The target is the cell division protein FtsZ C-terminal domain-containing protein from Arcobacteraceae, possibly one domain of a longer chain, and the binder is a nanobody; residues in both are numbered sequentially along the chains shown.

Target sequence: MNENIIVDDADYKTILSKGGRVERFSGSFHNNDSEESVLKPIMNDLKYAKGLLVKFTLSNEDLSLGDIEKFMIKINEITNKDAAIIFGVYYEDLKAGTFKCDILISGLPEN

Starting nanobody sequence: DVQLVESGGGLVNPGGSLRLSCAASGRLSGLTTMGWFRQAPGKEREFVVAINGFGSIDDAVSLEGRFTISRDNAKNTVYLQINSLRPEDTAVYYCASSNKILIGVGPNEELYKYWGQGTLVTVSS

Every structure and every effect on binding described here was inferred by computation; none was observed in an experiment.

The first step combined Asn99His+Ile101Val+Glu110Gly, all in CDR3 of the nanobody. Asn99 had made only marginal contact with target Ile5, and Glu110 likewise with target Thr14. Ile101 was more engaged, lying against target Ile5 and Phe87 and sharing a backbone-to-backbone hydrogen bond with Phe87. The triple mutation was predicted to disfavor complex formation, so the starting design remained the current lead. The model offered no placement of the variant reliable enough to read contacts from, and with three changes made together the loss could not be assigned to any one of them.

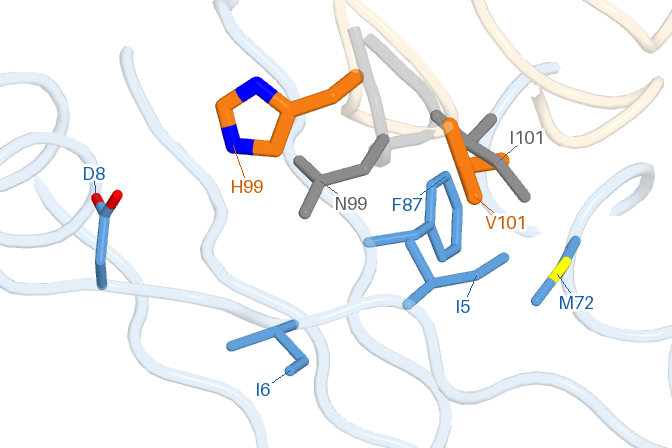
Close-up of Asn99His and Ile101Val, with the old side chains in gray, the new ones in orange and target residues Ile5, Ile6, Asp8, Met72 and Phe87 in blue. In every panel, a dashed line is a polar contact in that particular model; only those that persist from model to model count as bonds in the text.

The next step was Leu31Ile+Asn99Tyr+Ile101Phe. In the current lead, Leu31 of CDR1 rested against target Leu65, while Asn99 and Ile101 had the contacts already described. It seems that this combination, when placed in the current lead, was unfavorable to predicted binding, and it was not carried forward. Again no trustworthy pose was available. Two aromatic rings had been added close together in CDR3, and their bulk may have been hard to accommodate, although the contribution of Leu31Ile could not be separated.

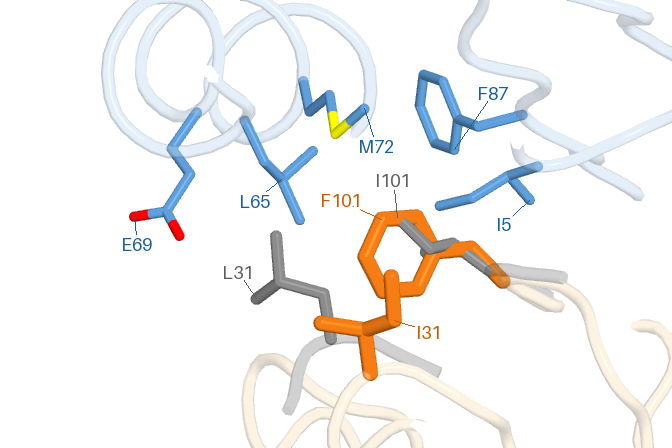
Close-up of Leu31Ile and Ile101Phe with target residues Ile5, Leu65, Glu69, Met72 and Phe87.

Leu102His followed as a single mutation in CDR3. Leu102 had lain against target Ile86. As a variant of the current lead, Leu102His was predicted to be an about equally effective binder of the target, and the lead was unchanged. His102 still rested against Ile86, while Phe54 in CDR2 lost its contact with target Glu69. The carbon atoms of the imidazole ring probably gave Ile86 enough surface to stand in for leucine.

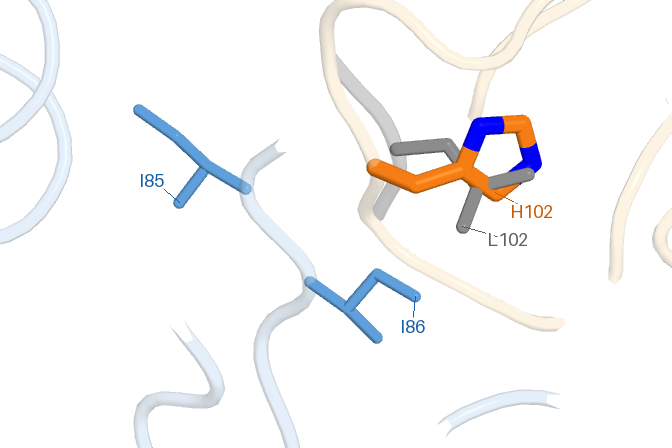
Close-up of Leu102His with target residues Ile85 and Ile86.

Ser29Phe+Ile103Trp+Val105Thr came next. Ser29 in CDR1 had only grazed target Leu65. In CDR3, Ile103 had touched target Asn76 and Ile85, with a backbone-to-backbone hydrogen bond to Ile85, and Val105 had rested against target Ala84. The combination was predicted to leave complex formation about unaffected, and the lead stood. Phe29 found no lasting contact. Trp103 lay against Met72, Ile73 and Asn76, but the hydrogen bond to Ile85 was gone; Thr105 kept Ala84, and binder Lys113 gained a salt bridge with target Asp8. The new contacts may simply have offset the lost ones.

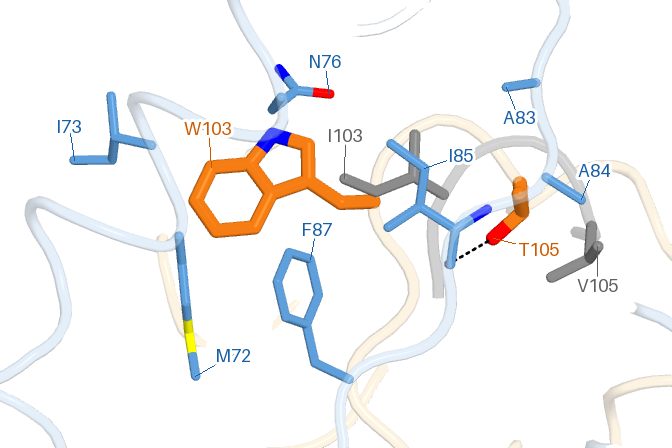
Close-up of Ile103Trp and Val105Thr with target residues Met72, Ile73, Asn76, Ala83, Ala84, Ile85 and Phe87.

Leu111Ala, near the end of CDR3, removed most of a side chain that had rested against target Ala10. It seems that this mutation, when placed in the current lead, was roughly inconsequential for predicted binding, and the lead did not change. Ala111 made no steady contact with the target, and Phe54 again lost its contact with Glu69. In this background, the small leucine contact with Ala10 probably contributed little.

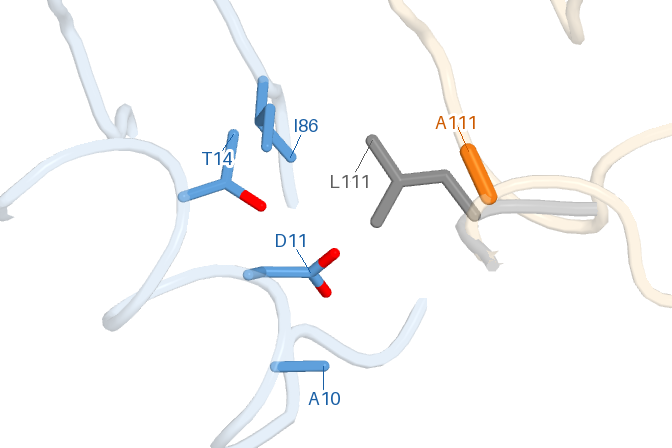
Close-up of Leu111Ala with target residues Ala10, Asp11, Thr14 and Ile86.

Phe54Arg changed the CDR2 residue that had lain across target Glu69, Met72 and Ile73. As a variant of the current lead, it was predicted to be a weaker binder of the target, and it was set aside. No dependable pose was obtained. Arginine could in principle have paired with Glu69, but its charge was probably a poor match for the nonpolar side chains of Met72 and Ile73.

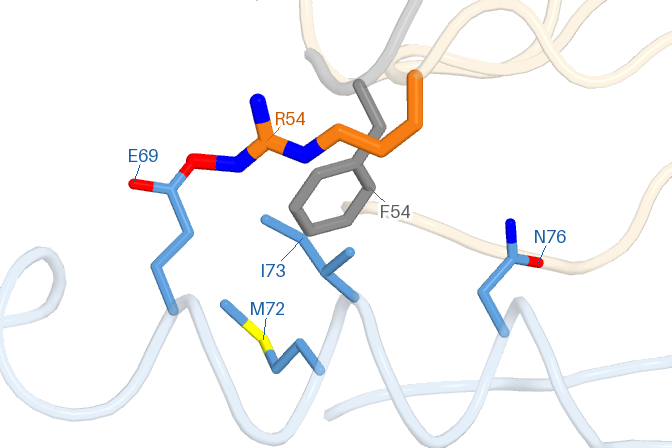
Close-up of Phe54Arg with target residues Glu69, Met72, Ile73 and Asn76.

Arg27Leu+Leu31Gln+Phe54Tyr altered two CDR1 positions and the same CDR2 position. Arg27 had brushed target Met1 and Glu3, Leu31 had rested against Leu65, and Phe54 had covered Glu69, Met72 and Ile73. The combination was predicted to leave complex formation about unaffected, so the starting design was still the lead. Leu27 had no steady contact, Gln31 stayed against Leu65, and Tyr54 kept Glu69 and Met72 but not Ile73. Elsewhere, binder Leu28 came to rest on Glu3 and Asn108 gained a hydrogen bond to Thr14. Tyrosine's aromatic ring probably preserved much of what phenylalanine had provided.

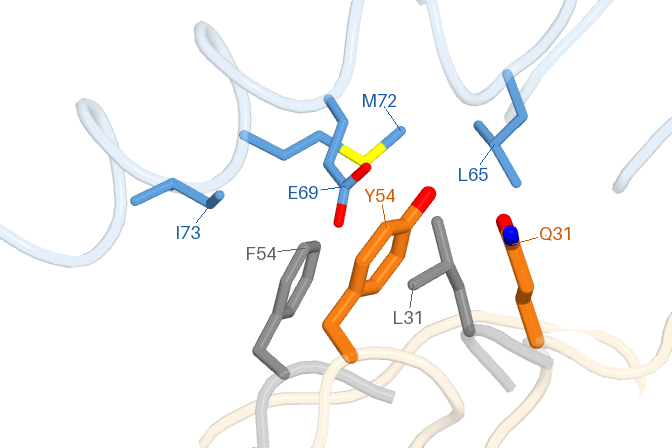
Close-up of Leu31Gln and Phe54Tyr with target residues Leu65, Glu69, Met72 and Ile73.

Arg27Leu+Phe54Leu+Gly104Asn was then placed in the starting design. Arg27 and Phe54 had the contacts just described, and Gly104 in CDR3 had only skimmed target Ala83 and Ala84. It seems that this combination was highly favorable to predicted binding, by a large margin, and it became the current lead. Leu27 lacked a steady contact, and Leu54 held Glu69 and Met72 without Ile73. The side chain of Asn104 formed hydrogen bonds to the backbone of Lys81 and Ala83 and lay against Asp82 and Ala83. Those polar contacts, which glycine has no side chain to make, are a plausible source of the gain, but the three mutations were not separated.

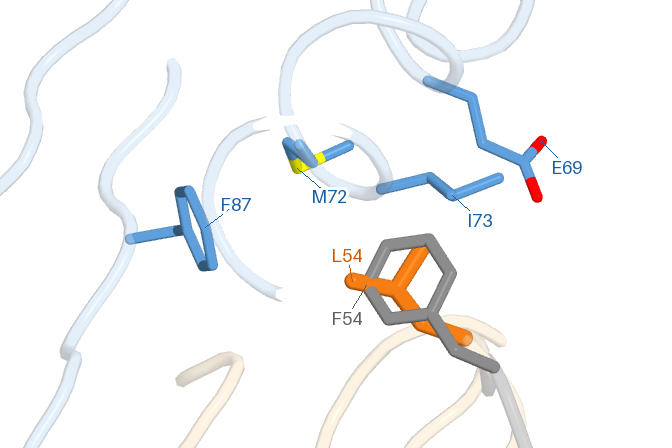
Close-up of Phe54Leu with target residues Glu69, Met72, Ile73 and Phe87.

Thr32Gly, in CDR1, was made in this new lead. Thr32 had no steady contact with the target. As a variant of the current lead, Thr32Gly was predicted to be a stronger binder of the target, and it was carried forward. Gly32 did not touch the target either. Binder Lys100 gained contact with Ile5 but lost its salt bridge with Asp8. These shifts do not clearly explain the improvement.

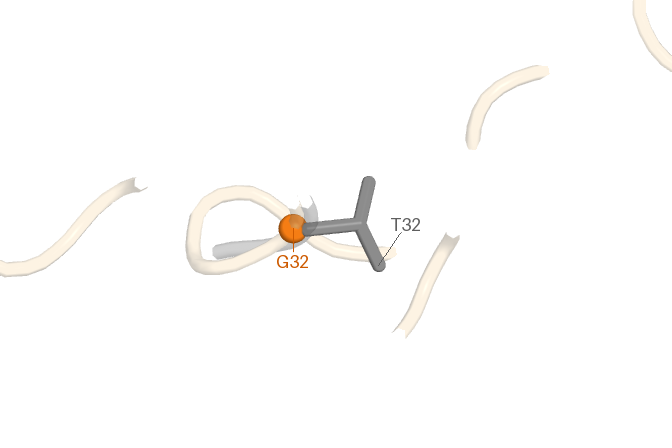
Close-up of Thr32Gly, where no target residue is close enough to be drawn.

Ile101Val was now tried alone. In the current lead, Ile101 lay against target Met72 and Phe87 and kept its backbone-to-backbone hydrogen bond with Phe87. The mutation was predicted to favor complex formation, and it joined the lead. Val101 retained both the contact and the hydrogen bond with Phe87 but gave up Met72. The smaller side chain may have relieved some crowding while leaving the backbone pairing intact.

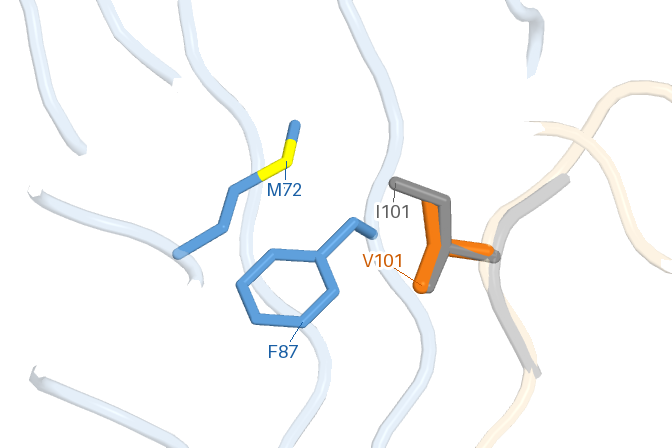
Close-up of Ile101Val with target residues Met72 and Phe87.

Leu31Ile+Val105Lys+Leu111Trp was the following combination. Leu31 now rested against target Leu65, Glu69 and Met72, Val105 against Thr14 and Ala84, and Leu111 against Ala10 and Asp11. It seems that these mutations, when placed in the current lead, were very unfavorable to predicted binding, and the lead was kept. The model supplied no pose that could be relied on. A lysine charge beside Ala84 may have been unwelcome, but any of the three changes could have been responsible.

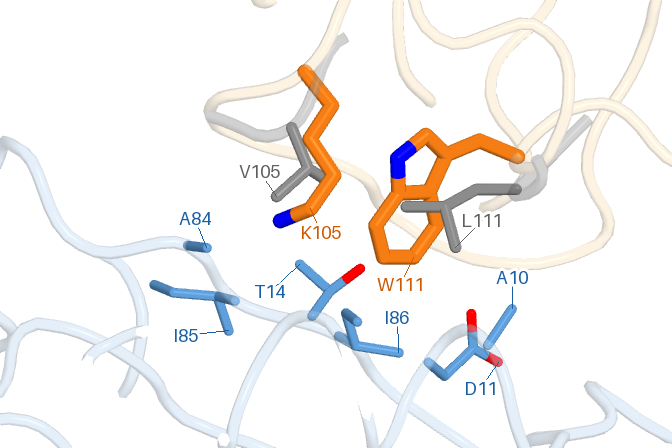
Close-up of Val105Lys and Leu111Trp with target residues Ala10, Asp11, Thr14, Ala84, Ile85 and Ile86.

Glu110Gly was tested alone in CDR3, where Glu110 had only light contact with target Ala10. As a variant of the current lead, it was predicted to be a weaker binder of the target, and the lead was retained. Gly110 touched Ala10 just as lightly, but binder Lys100 lost its contact with Ile86 and Val105 lost Thr14. Glutamate's negative charge may help indirectly, since its own contact with the target was so slight.

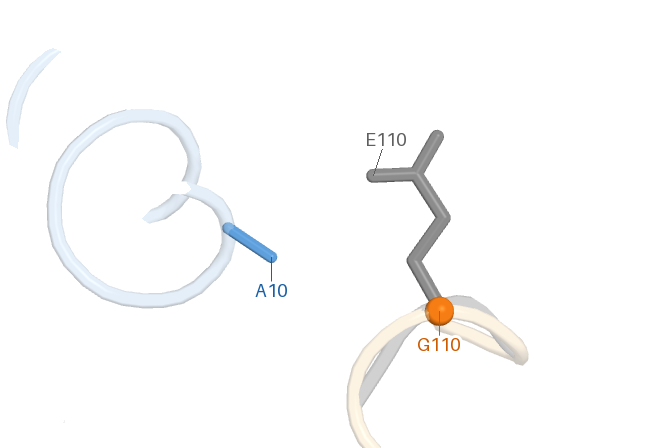
Close-up of Glu110Gly with target residue Ala10.

Asn99Phe replaced a CDR3 side chain that had only a fleeting contact with target Ile5. The mutation was predicted to disfavor complex formation strongly, and it was dropped. No pose was firm enough to show where Phe99 would settle. A large nonpolar ring in place of a small polar side chain was probably poorly tolerated here.

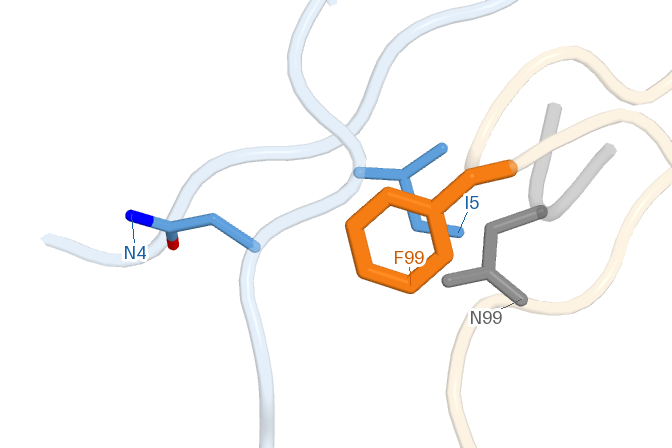
Close-up of Asn99Phe, with the variant laid onto the earlier design's pose, and target residues Asn4 and Ile5.

Leu111Phe returned to the position whose leucine rested against target Ala10 and Asp11. It seems that this mutation, when placed in the current lead, was unfavorable to predicted binding, and leucine was kept. Phe111 actually touched more of the target, adding Thr14 and Ile86, and the side chain of Lys100 gained a hydrogen bond to the backbone of Ile6. In exchange, Lys100 lost Ile86, Val105 lost Thr14, and Asn108 lost its hydrogen bond to Thr14. The larger ring probably gained surface at its neighbors' expense.

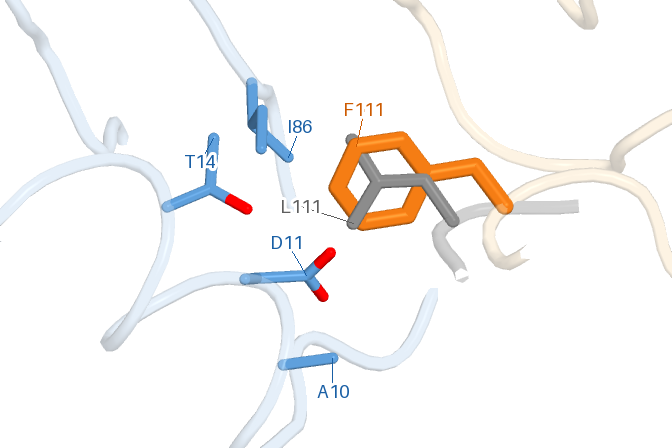
Close-up of Leu111Phe with target residues Ala10, Asp11, Thr14 and Ile86.

Leu54Ala shortened the CDR2 side chain that lay against target Glu69 and Met72. As a variant of the current lead, it was predicted to be a much weaker binder of the target, and it was rejected. Ala54 had no steady contact with the target. Its single methyl group was probably too small to replace the leucine surface.

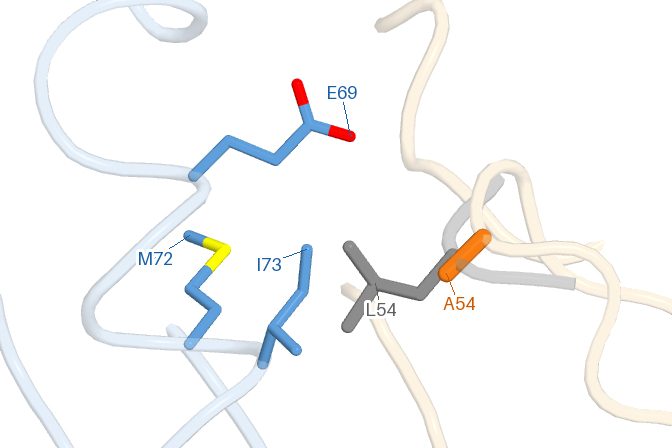
Close-up of Leu54Ala with target residues Glu69, Met72 and Ile73.

Val101Pro affected the residue that rested against target Phe87 and shared a backbone-to-backbone hydrogen bond with it. The mutation was predicted to disfavor complex formation strongly, and valine stayed. No reliable pose emerged. Proline's rigid ring and altered backbone probably interfered with that hydrogen bond.

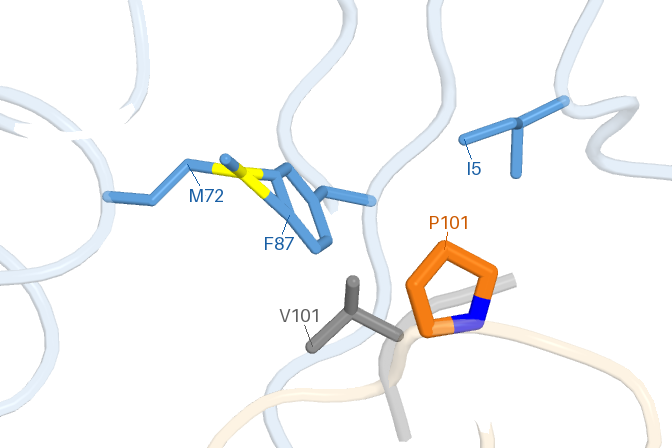
Close-up of Val101Pro with target residues Ile5, Met72 and Phe87.

Val101Leu+Asn104Ser+Glu110Val changed three CDR3 positions. Val101 had its contact and hydrogen bond with target Phe87, Asn104 had its side-chain hydrogen bonds to the backbone of Lys81 and Ala83 along with contacts to Asp82 and Ala83, and Glu110 grazed Ala10. It seems that the combination, when placed in the current lead, was very unfavorable to predicted binding, and it was not adopted. Leu101 kept Phe87 and added Met72, and Val110 still grazed Ala10. Ser104, however, only skimmed Lys81, Ala83 and Ala84, without the hydrogen bonds, while Lys100 lost Ile86 and Val105 lost Thr14. Serine's shorter side chain may have cost much of the binding, though the three effects were not isolated.

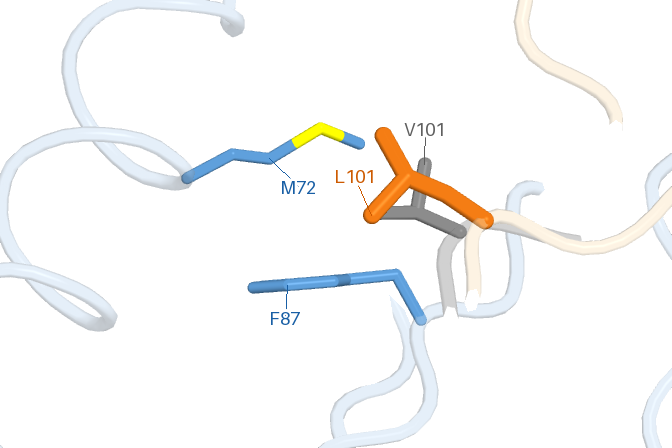
Close-up of Val101Leu with target residues Met72 and Phe87.

Leu27Arg+Ser56Val+Lys113Asp spanned all three CDRs. Leu27 had rested against target Glu3, Ser56 had only slight contact with Asn76, and Lys113 had none that lasted. As a variant of the current lead, the combination was predicted to be a stronger binder of the target, and it became the new lead. Arg27, the residue present at the start, merely brushed Glu3; Val56 touched Asn76 as lightly as serine had, and Asp113 made no steady contact. Val101 regained Met72. These modest shifts leave the improvement largely unexplained, and no single mutation can be credited.

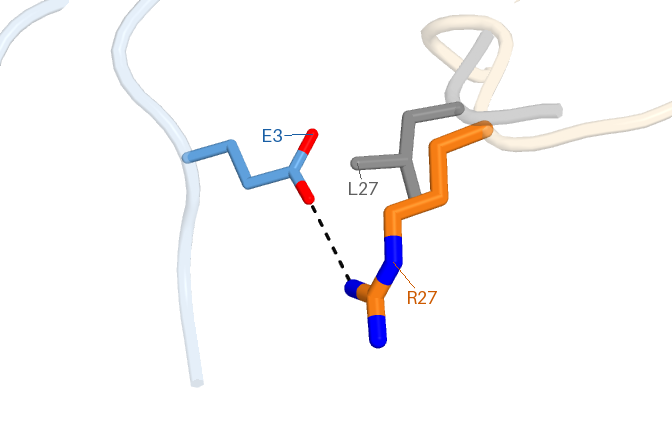
Close-up of Leu27Arg with target residue Glu3.

That lead was the best design overall, predicted to bind far more strongly than the starting nanobody. It differs from the start by Thr32Gly+Phe54Leu+Ser56Val+Ile101Val+Gly104Asn+Lys113Asp.

Final nanobody sequence: DVQLVESGGGLVNPGGSLRLSCAASGRLSGLGTMGWFRQAPGKEREFVVAINGLGVIDDAVSLEGRFTISRDNAKNTVYLQINSLRPEDTAVYYCASSNKVLINVGPNEELYDYWGQGTLVTVSS

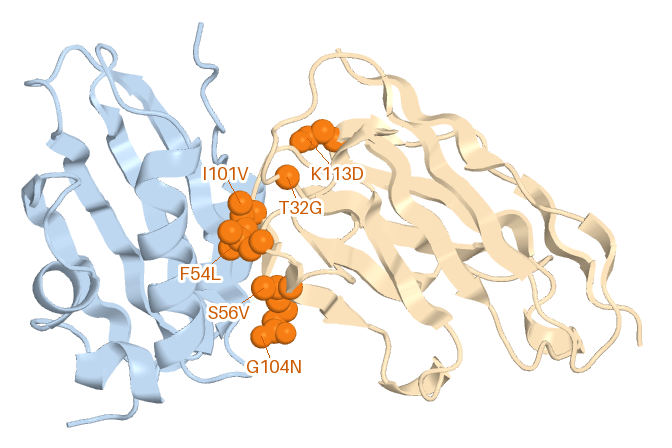
The whole final complex, with the target in pale blue, the binder in pale orange and the side chains that differ from the start shown as orange spheres.

Taken together, the predictions favor a binder whose CDR3 carries most of the interface. Position 101 should hold a compact, branched nonpolar residue that lies against target Phe87 and keeps the backbone hydrogen bond there; valine was favored over isoleucine, and proline should be avoided. Position 104 appears to want asparagine, whose side chain can reach the backbone of Lys81 and Ala83, although neither its arrival nor its replacement by serine was tested alone. Lys100 suits the acidic Asp11, and Ile103 pairs with Ile85 through its backbone. Position 102 needs some surface against Ile86, which either leucine or histidine can supply.

At position 54 in CDR2, a mid-sized nonpolar side chain such as leucine is favored against Met72 and the neighboring Glu69; alanine is too small, and arginine fared poorly. Leu31 adds contact with Leu65 and Met72, but its replacements were only tried in company. At position 111, leucine is the safer choice: phenylalanine was unfavorable, while alanine made little difference in the starting design. Position 105 is best kept small and uncharged, with the doubt that lysine was never isolated.

Residues with little direct contact still matter. The predictions favor keeping Asn99 rather than an aromatic ring, keeping Glu110, and placing glycine at position 32, even though the contacts do not fully show why.